User: My target is bacterial phosphopantothenoylcysteine decarboxylase/phosphopantothenate--cysteine ligase: MNILFQLSGSIACYKACTVVSRLVQAGHTVQCVATESALKFIGAATLEGLSGRALLTETFAPGRWMEHIELNRWADISVLCPATANRLNKMASGVADDLLGNLWLTHDFAKPLFVAPAMNTRMWTHPVTQESVQKLESLGVTILRPDAGNLACGDVGEGRLMEPDAILRAILA

My starting nanobody is: QLQLVESGGGLVQAGGSMRLSCAASRNIRNYRMGWHRQAPGKQRELVAKIHFRLIEYADSVKGRFTISRDNTKNTVYLQMNSLKVEDTAVYYCAAHLPAFPEDYWGQGTQVTVSS

The predicted pose of the binder on its target:
Amino acid sequence: MNILFQLSGSIACYKACTVVSRLVQAGHTVQCVATESALKFIGAATLEGLSGRALLTETFAPGRWMEHIELNRWADISVLCPATANRLNKMASGVADDLLGNLWLTHDFAKPLFVAPAMNTRMWTHPVTQESVQKLESLGVTILRPDAGNLACGDVGEGRLMEPDAILRAILA
Amino acid sequence: QLQLVESGGGLVQAGGSMRLSCAASRNIRNYRMGWHRQAPGKQRELVAKIHFRLIEYADSVKGRFTISRDNTKNTVYLQMNSLKVEDTAVYYCAAHLPAFPEDYWGQGTQVTVSS
Repeated sequence: MNILFQLSGSIACYKACTVVSRLVQAGHTVQCVATESALKFIGAATLEGLSGRALLTETFAPGRWMEHIELNRWADISVLCPATANRLNKMASGVADDLLGNLWLTHDFAKPLFVAPAMNTRMWTHPVTQESVQKLESLGVTILRPDAGNLACGDVGEGRLMEPDAILRAILA
Repeated sequence: QLQLVESGGGLVQAGGSMRLSCAASRNIRNYRMGWHRQAPGKQRELVAKIHFRLIEYADSVKGRFTISRDNTKNTVYLQMNSLKVEDTAVYYCAAHLPAFPEDYWGQGTQVTVSS
């Protein structure tokens, strides 16, 4: 299958790399797309090495229009992992100020989109975040809800990225 | 709880066609839906599954069976063509919501293919 794998900026990006590696090992074609903020957590060379393809971070050079539409047409499955609170709230409100936002607004709803959130527990439980999650679910997005556990900030609670094996089972089963 | 009710089974002659339906009690848009079958003395096996536009068939039914869904009716279909005696089984509708552990099953519908 053709998998459009999108990363937003979170310390959980290293777990997302595990998911990318395992998808490629399972024989899938993975095209990674990362925000500028994601590249602060994981290097472009790492994602390119794992996927075997060039990473997309800046898309719409002069003379290259419609790339986000072509990516959505190419994809059989779309994944956003990790998804920050900022990303979820932008998606729910229709803000498209980067490549990921454009991919969302041109998403083909005949195809599955998996979104795996990772954030601080207070952000996850915030009513605005939960409203955004419910809205995305109502649009047909599958939210891979975060696990409880120790967070990078030292807190304990829901907000940790779902374990890579569980993400893979949800995407591939 | 999601409830699944199969219909459309019965007796059909070899080479014939039959369409099974699976009515769900709620919206199935995000569910991975499938048909499984169990012949007497055999283990239950996957026949076909559908998740959005993604479709998979067992090798034994490729080219003969077609799975489809109508989300406005919360219904999944299995069109079975060129039926063989080996297709005789109880056919079960199944549903799975990704990221949740539960599987939901219907009660099954008997399909009998006579020579």

Where does it sit?

Reply: Binder H51, F52, R53 and L54 gather around the target's A110–P112 loop. Binder R29 and N30 meet target G140, while binder R32 and P98 reach the target's C-terminal end. All structures and outcomes here are model predictions, so experiments might disagree.

User: Binder N30 rests against target G140. Does N30G damage the interface?

Reply: Yes, predicted binding suffers. The mutant has no reliable pose, but glycine may cost that contact and loosen CDR1.

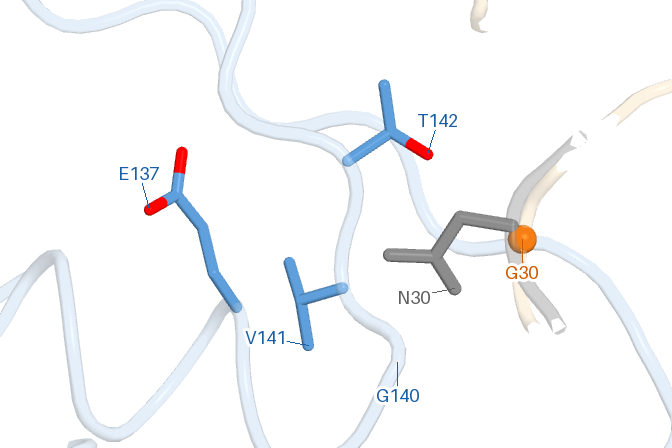
N30G is shown near target E137, G140, V141 and T142, with the old side chain gray, the new orange and the target blue. These views use one predicted model apiece and draw its polar contacts as dashes; some don't hold up in repeat predictions, and the text doesn't count them.

User: Binder R29 touches target G140 and hydrogen-bonds to the L139 backbone. Is R29Y a gain-of-binding mutation?

Reply: No, it is predicted to lose binding. Its placement is uncertain, though tyrosine may be unable to reproduce flexible arginine's backbone bond.

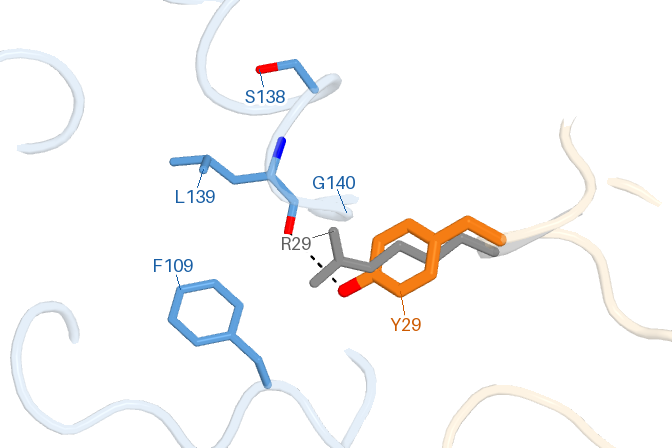
R29Y is shown near target F109, S138, L139 and G140.

User: Binder R53 bonds backbone to backbone with target A110, and binder P98 contacts target F114 and A170. Would R53D with P98N bind any differently?

Reply: Yes, far more weakly in the model, with no dependable pose. Asparagine may suit that nonpolar patch poorly, but either mutation could be responsible.

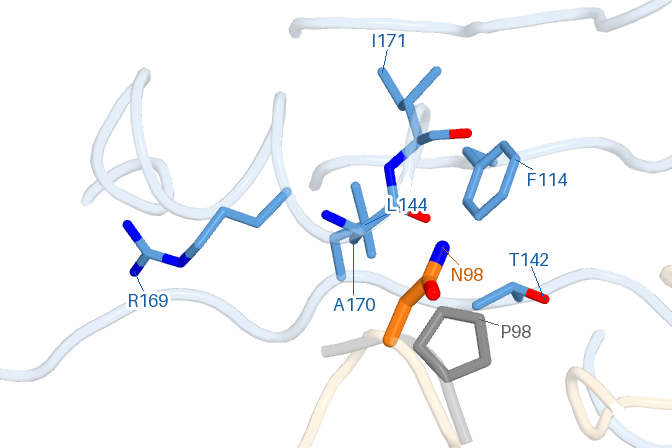
P98N is overlaid on the earlier pose near target F114, T142 and A170.

User: Binder H51 touches target P112. Does H51F harm the interface?

Reply: No, predicted binding benefits, making this the running best. F51 contacts both P112 and F114 of the target, suggesting that a nonpolar ring suits this patch. Binder N30 and K49 also gain hydrogen bonds to the target backbone, at E137 and A173 respectively.

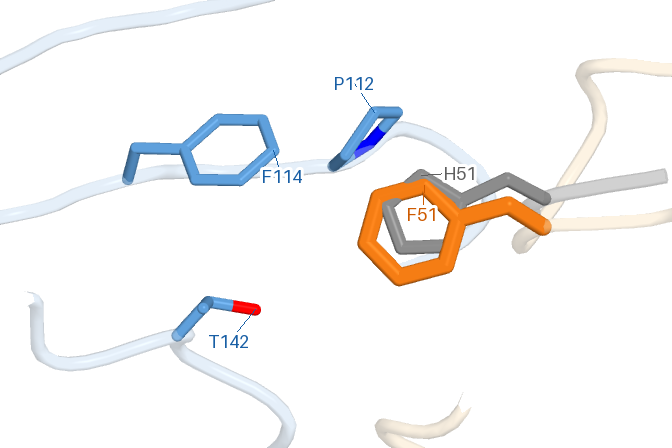
H51F is shown with target P112, F114 and T142.

User: With binder F51 against target P112 and F114, should F51W count as a gain?

Reply: No, it brings a large predicted loss. No clear pose emerges, and tryptophan is perhaps too bulky for the space.

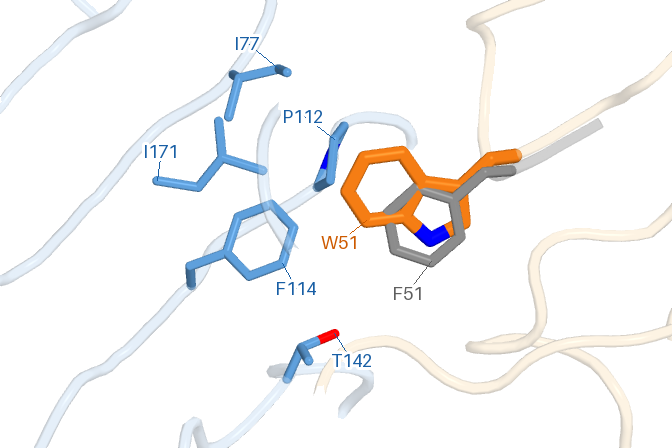
F51W is shown near target I77, P112, F114 and I171.

User: Binder N30 bonds to target E137's backbone and touches G140, while binder F52 lies along target A110, K111 and P112. Would N30T with F52D change binding?

Reply: Yes, modelled binding is far weaker, and the pose is unresolved. Replacing a packed ring with a charge is plausibly costly, though N30T may contribute.

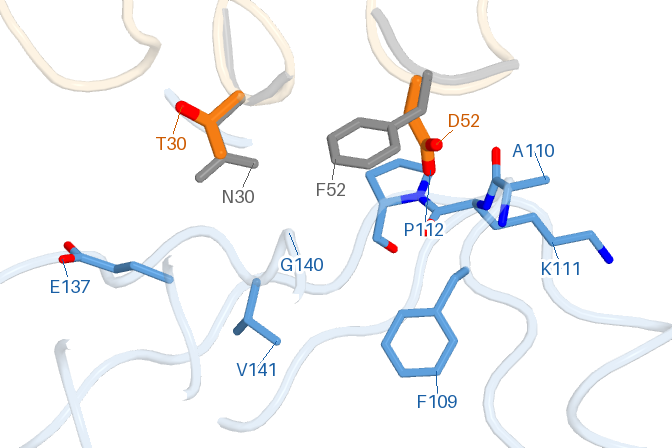
F52D and N30T are overlaid on the earlier pose near target A110, P112, E137 and G140.

User: Does F51V, shrinking the binder ring that meets target P112 and F114, damage the interface?

Reply: Yes, binding is expected to suffer badly. There is no trustworthy pose, but valine may be too short where tryptophan seems too large.

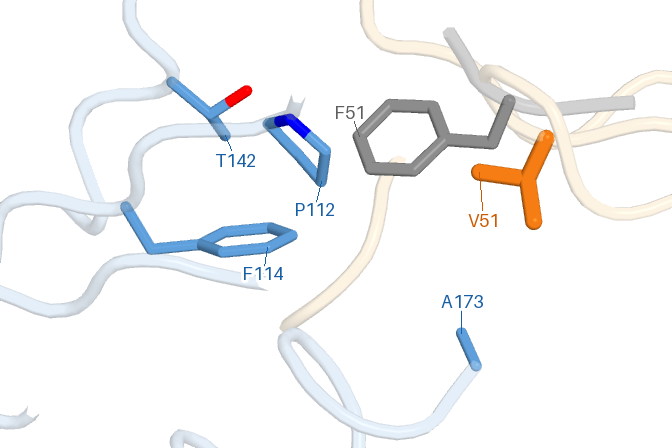
F51V is shown near target P112, F114, T142 and A173.

User: Binder K49 hydrogen-bonds to target A173's backbone. Does K49M gain binding?

Reply: No, it loses binding in the prediction. M49 makes no stable target contact, and binder R32 loses its bond to target I171's backbone. The target's chain end probably favors lysine's positive, hydrogen-donating tip.

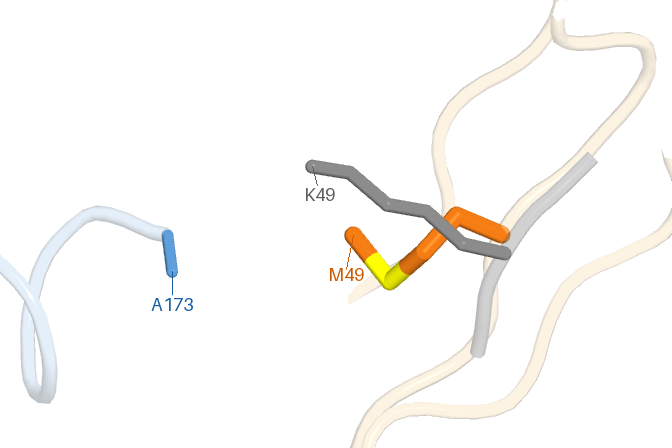
K49M is shown beside target A173.

User: Binder F52 covers target A110 through P112. Would F52L bind differently from the running best?

Reply: Yes, much more weakly, as computed. The new contacts are uncertain, but leucine is also hydrophobic, so the ring's broad, flat shape seems to matter.

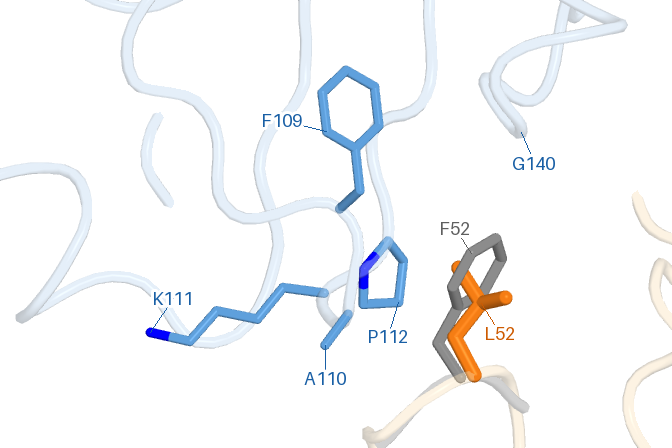
F52L is shown near target A110, K111, P112 and G140.

User: Binder K49 bonds to target A173, and binder L54 touches target M1 and I77. Does K49I with L54F hurt the interface?

Reply: Yes, predicted binding falls sharply. F54 adds contacts with target D76 and P112, but I49 finds no lasting partner. Binder R29 and R32 each lose a bond to the target backbone, and binder N30 switches from target E137 to V141. The lost bonds may outweigh the added packing, though the blame cannot be apportioned.

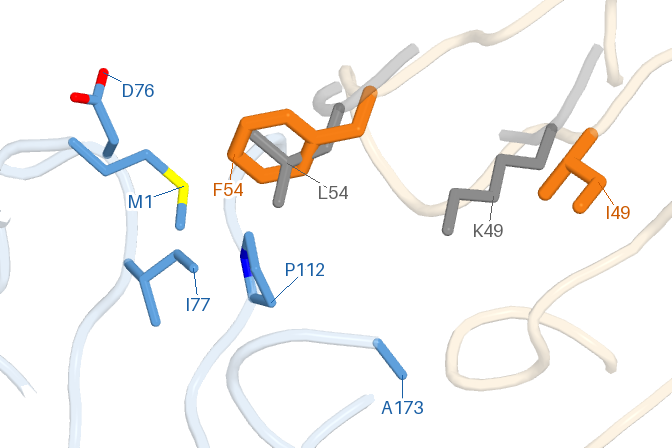
L54F and K49I are shown with target M1, D76, I77, P112 and A173.

User: Is L54I alone, at that binder position beside target M1 and I77, a gain?

Reply: No, predicted binding is about the same, so the running best keeps leucine. I54 adds target P112, while binder K49 and A99 lose target A173 and L144 respectively. These changes may cancel out.

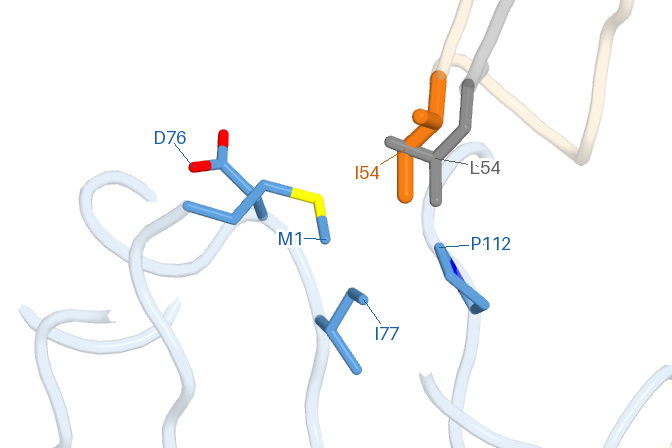
L54I is shown with target M1, D76, I77 and P112.

User: Besides its backbone bond to target A110, binder R53 forms a salt bridge with target D108 and lies near K111. Binder L54 still touches target M1 and I77. Would R53N with L54I alter binding?

Reply: Yes, modelled binding is stronger, and both mutations carry forward. N53 keeps the backbone bond and nestles against target A110 and K111, while I54 meets target I77 and P112. Since L54I alone is neutral, R53N probably drives the gain, alone or through the pairing. Relieving repulsion from K111 may be worth more than the salt bridge.

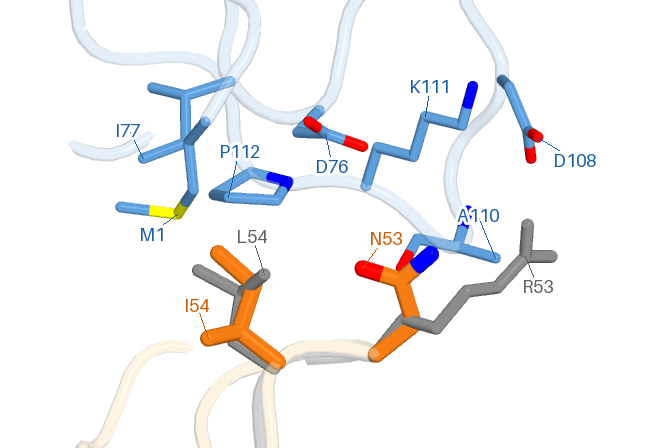
R53N and L54I are shown with target I77, D108, A110, K111 and P112.

User: Binder F52 still lies on target A110 through P112. Does F52L damage this new running best?

Reply: Yes, predicted binding again drops steeply, without a reliable pose. The neighboring mutations apparently do not make the ring dispensable.

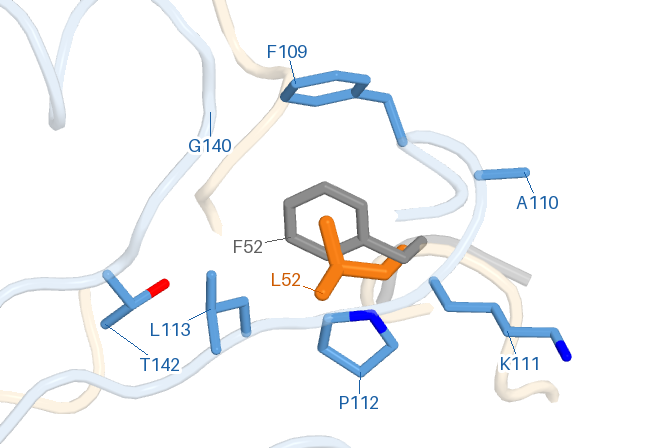
F52L is overlaid on the earlier pose near target A110, K111, P112 and G140.

User: Binder N30 contacts target E137 and G140, and binder N53 contacts target A110 and K111. Should N30G with N53G be considered a gain?

Reply: No, the computed loss is large, and the pose is uncertain. N30G is already unfavorable in the starting design, and another glycine may loosen CDR2 as well.

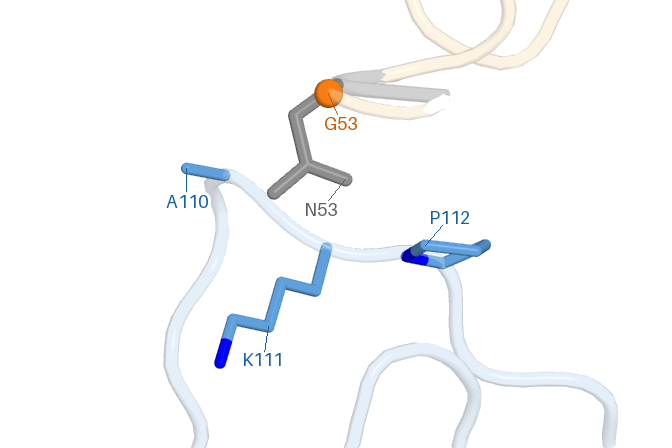
N53G is shown near target A110, K111 and P112.

User: Binder F100 only grazes target R145. Would F100Y bind any differently?

Reply: Yes, it is predicted to bind more strongly and becomes the running best. Y100 hydrogen-bonds to target R145, so the added hydroxyl probably turns a marginal contact into a useful one.

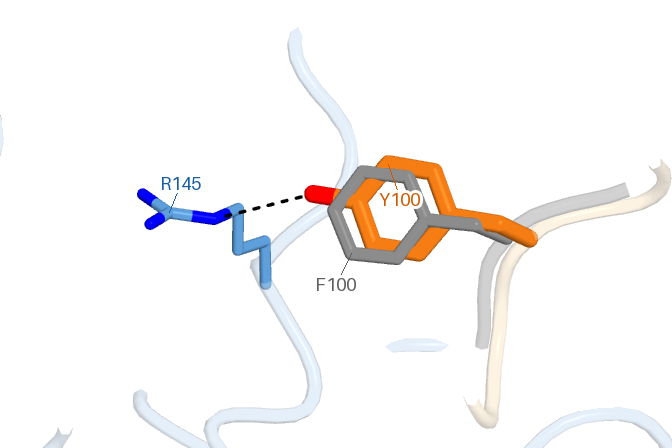
F100Y is shown beside target R145.

User: Which design is best overall, and what does this target want?

Reply: The best carries H51F, R53N, L54I and F100Y: QLQLVESGGGLVQAGGSMRLSCAASRNIRNYRMGWHRQAPGKQRELVAKIFFNIIEYADSVKGRFTISRDNTKNTVYLQMNSLKVEDTAVYYCAAHLPAYPEDYWGQGTQVTVSS

Its predicted binding is far better than the starting design's, with moderate confidence in the interface.

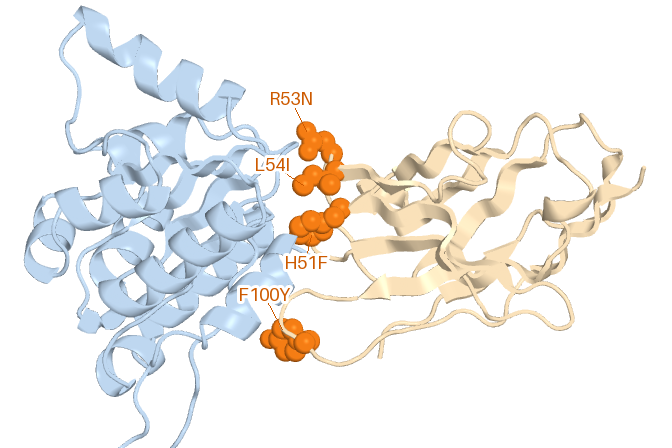
The final complex shows the target in pale blue, the binder in pale orange and the mutated side chains as orange spheres.

The predictions favor phenylalanine at binder positions 51 and 52, against target F114 and the A110–P112 loop. Beside them, they favor neutral asparagine at 53 paired with isoleucine at 54. Binder P98 extends the nonpolar contact, though it is never mutated alone.

Around this core, they favor hydrogen bonds: binder R29 to the target backbone at S138, binder R32 and K49 to the target's C-terminal backbone, and binder Y100 to target R145. On the binder, they argue against tryptophan or valine at 51, losing the ring at 52, tyrosine at 29, glycine at 30 and nonpolar replacements at 49.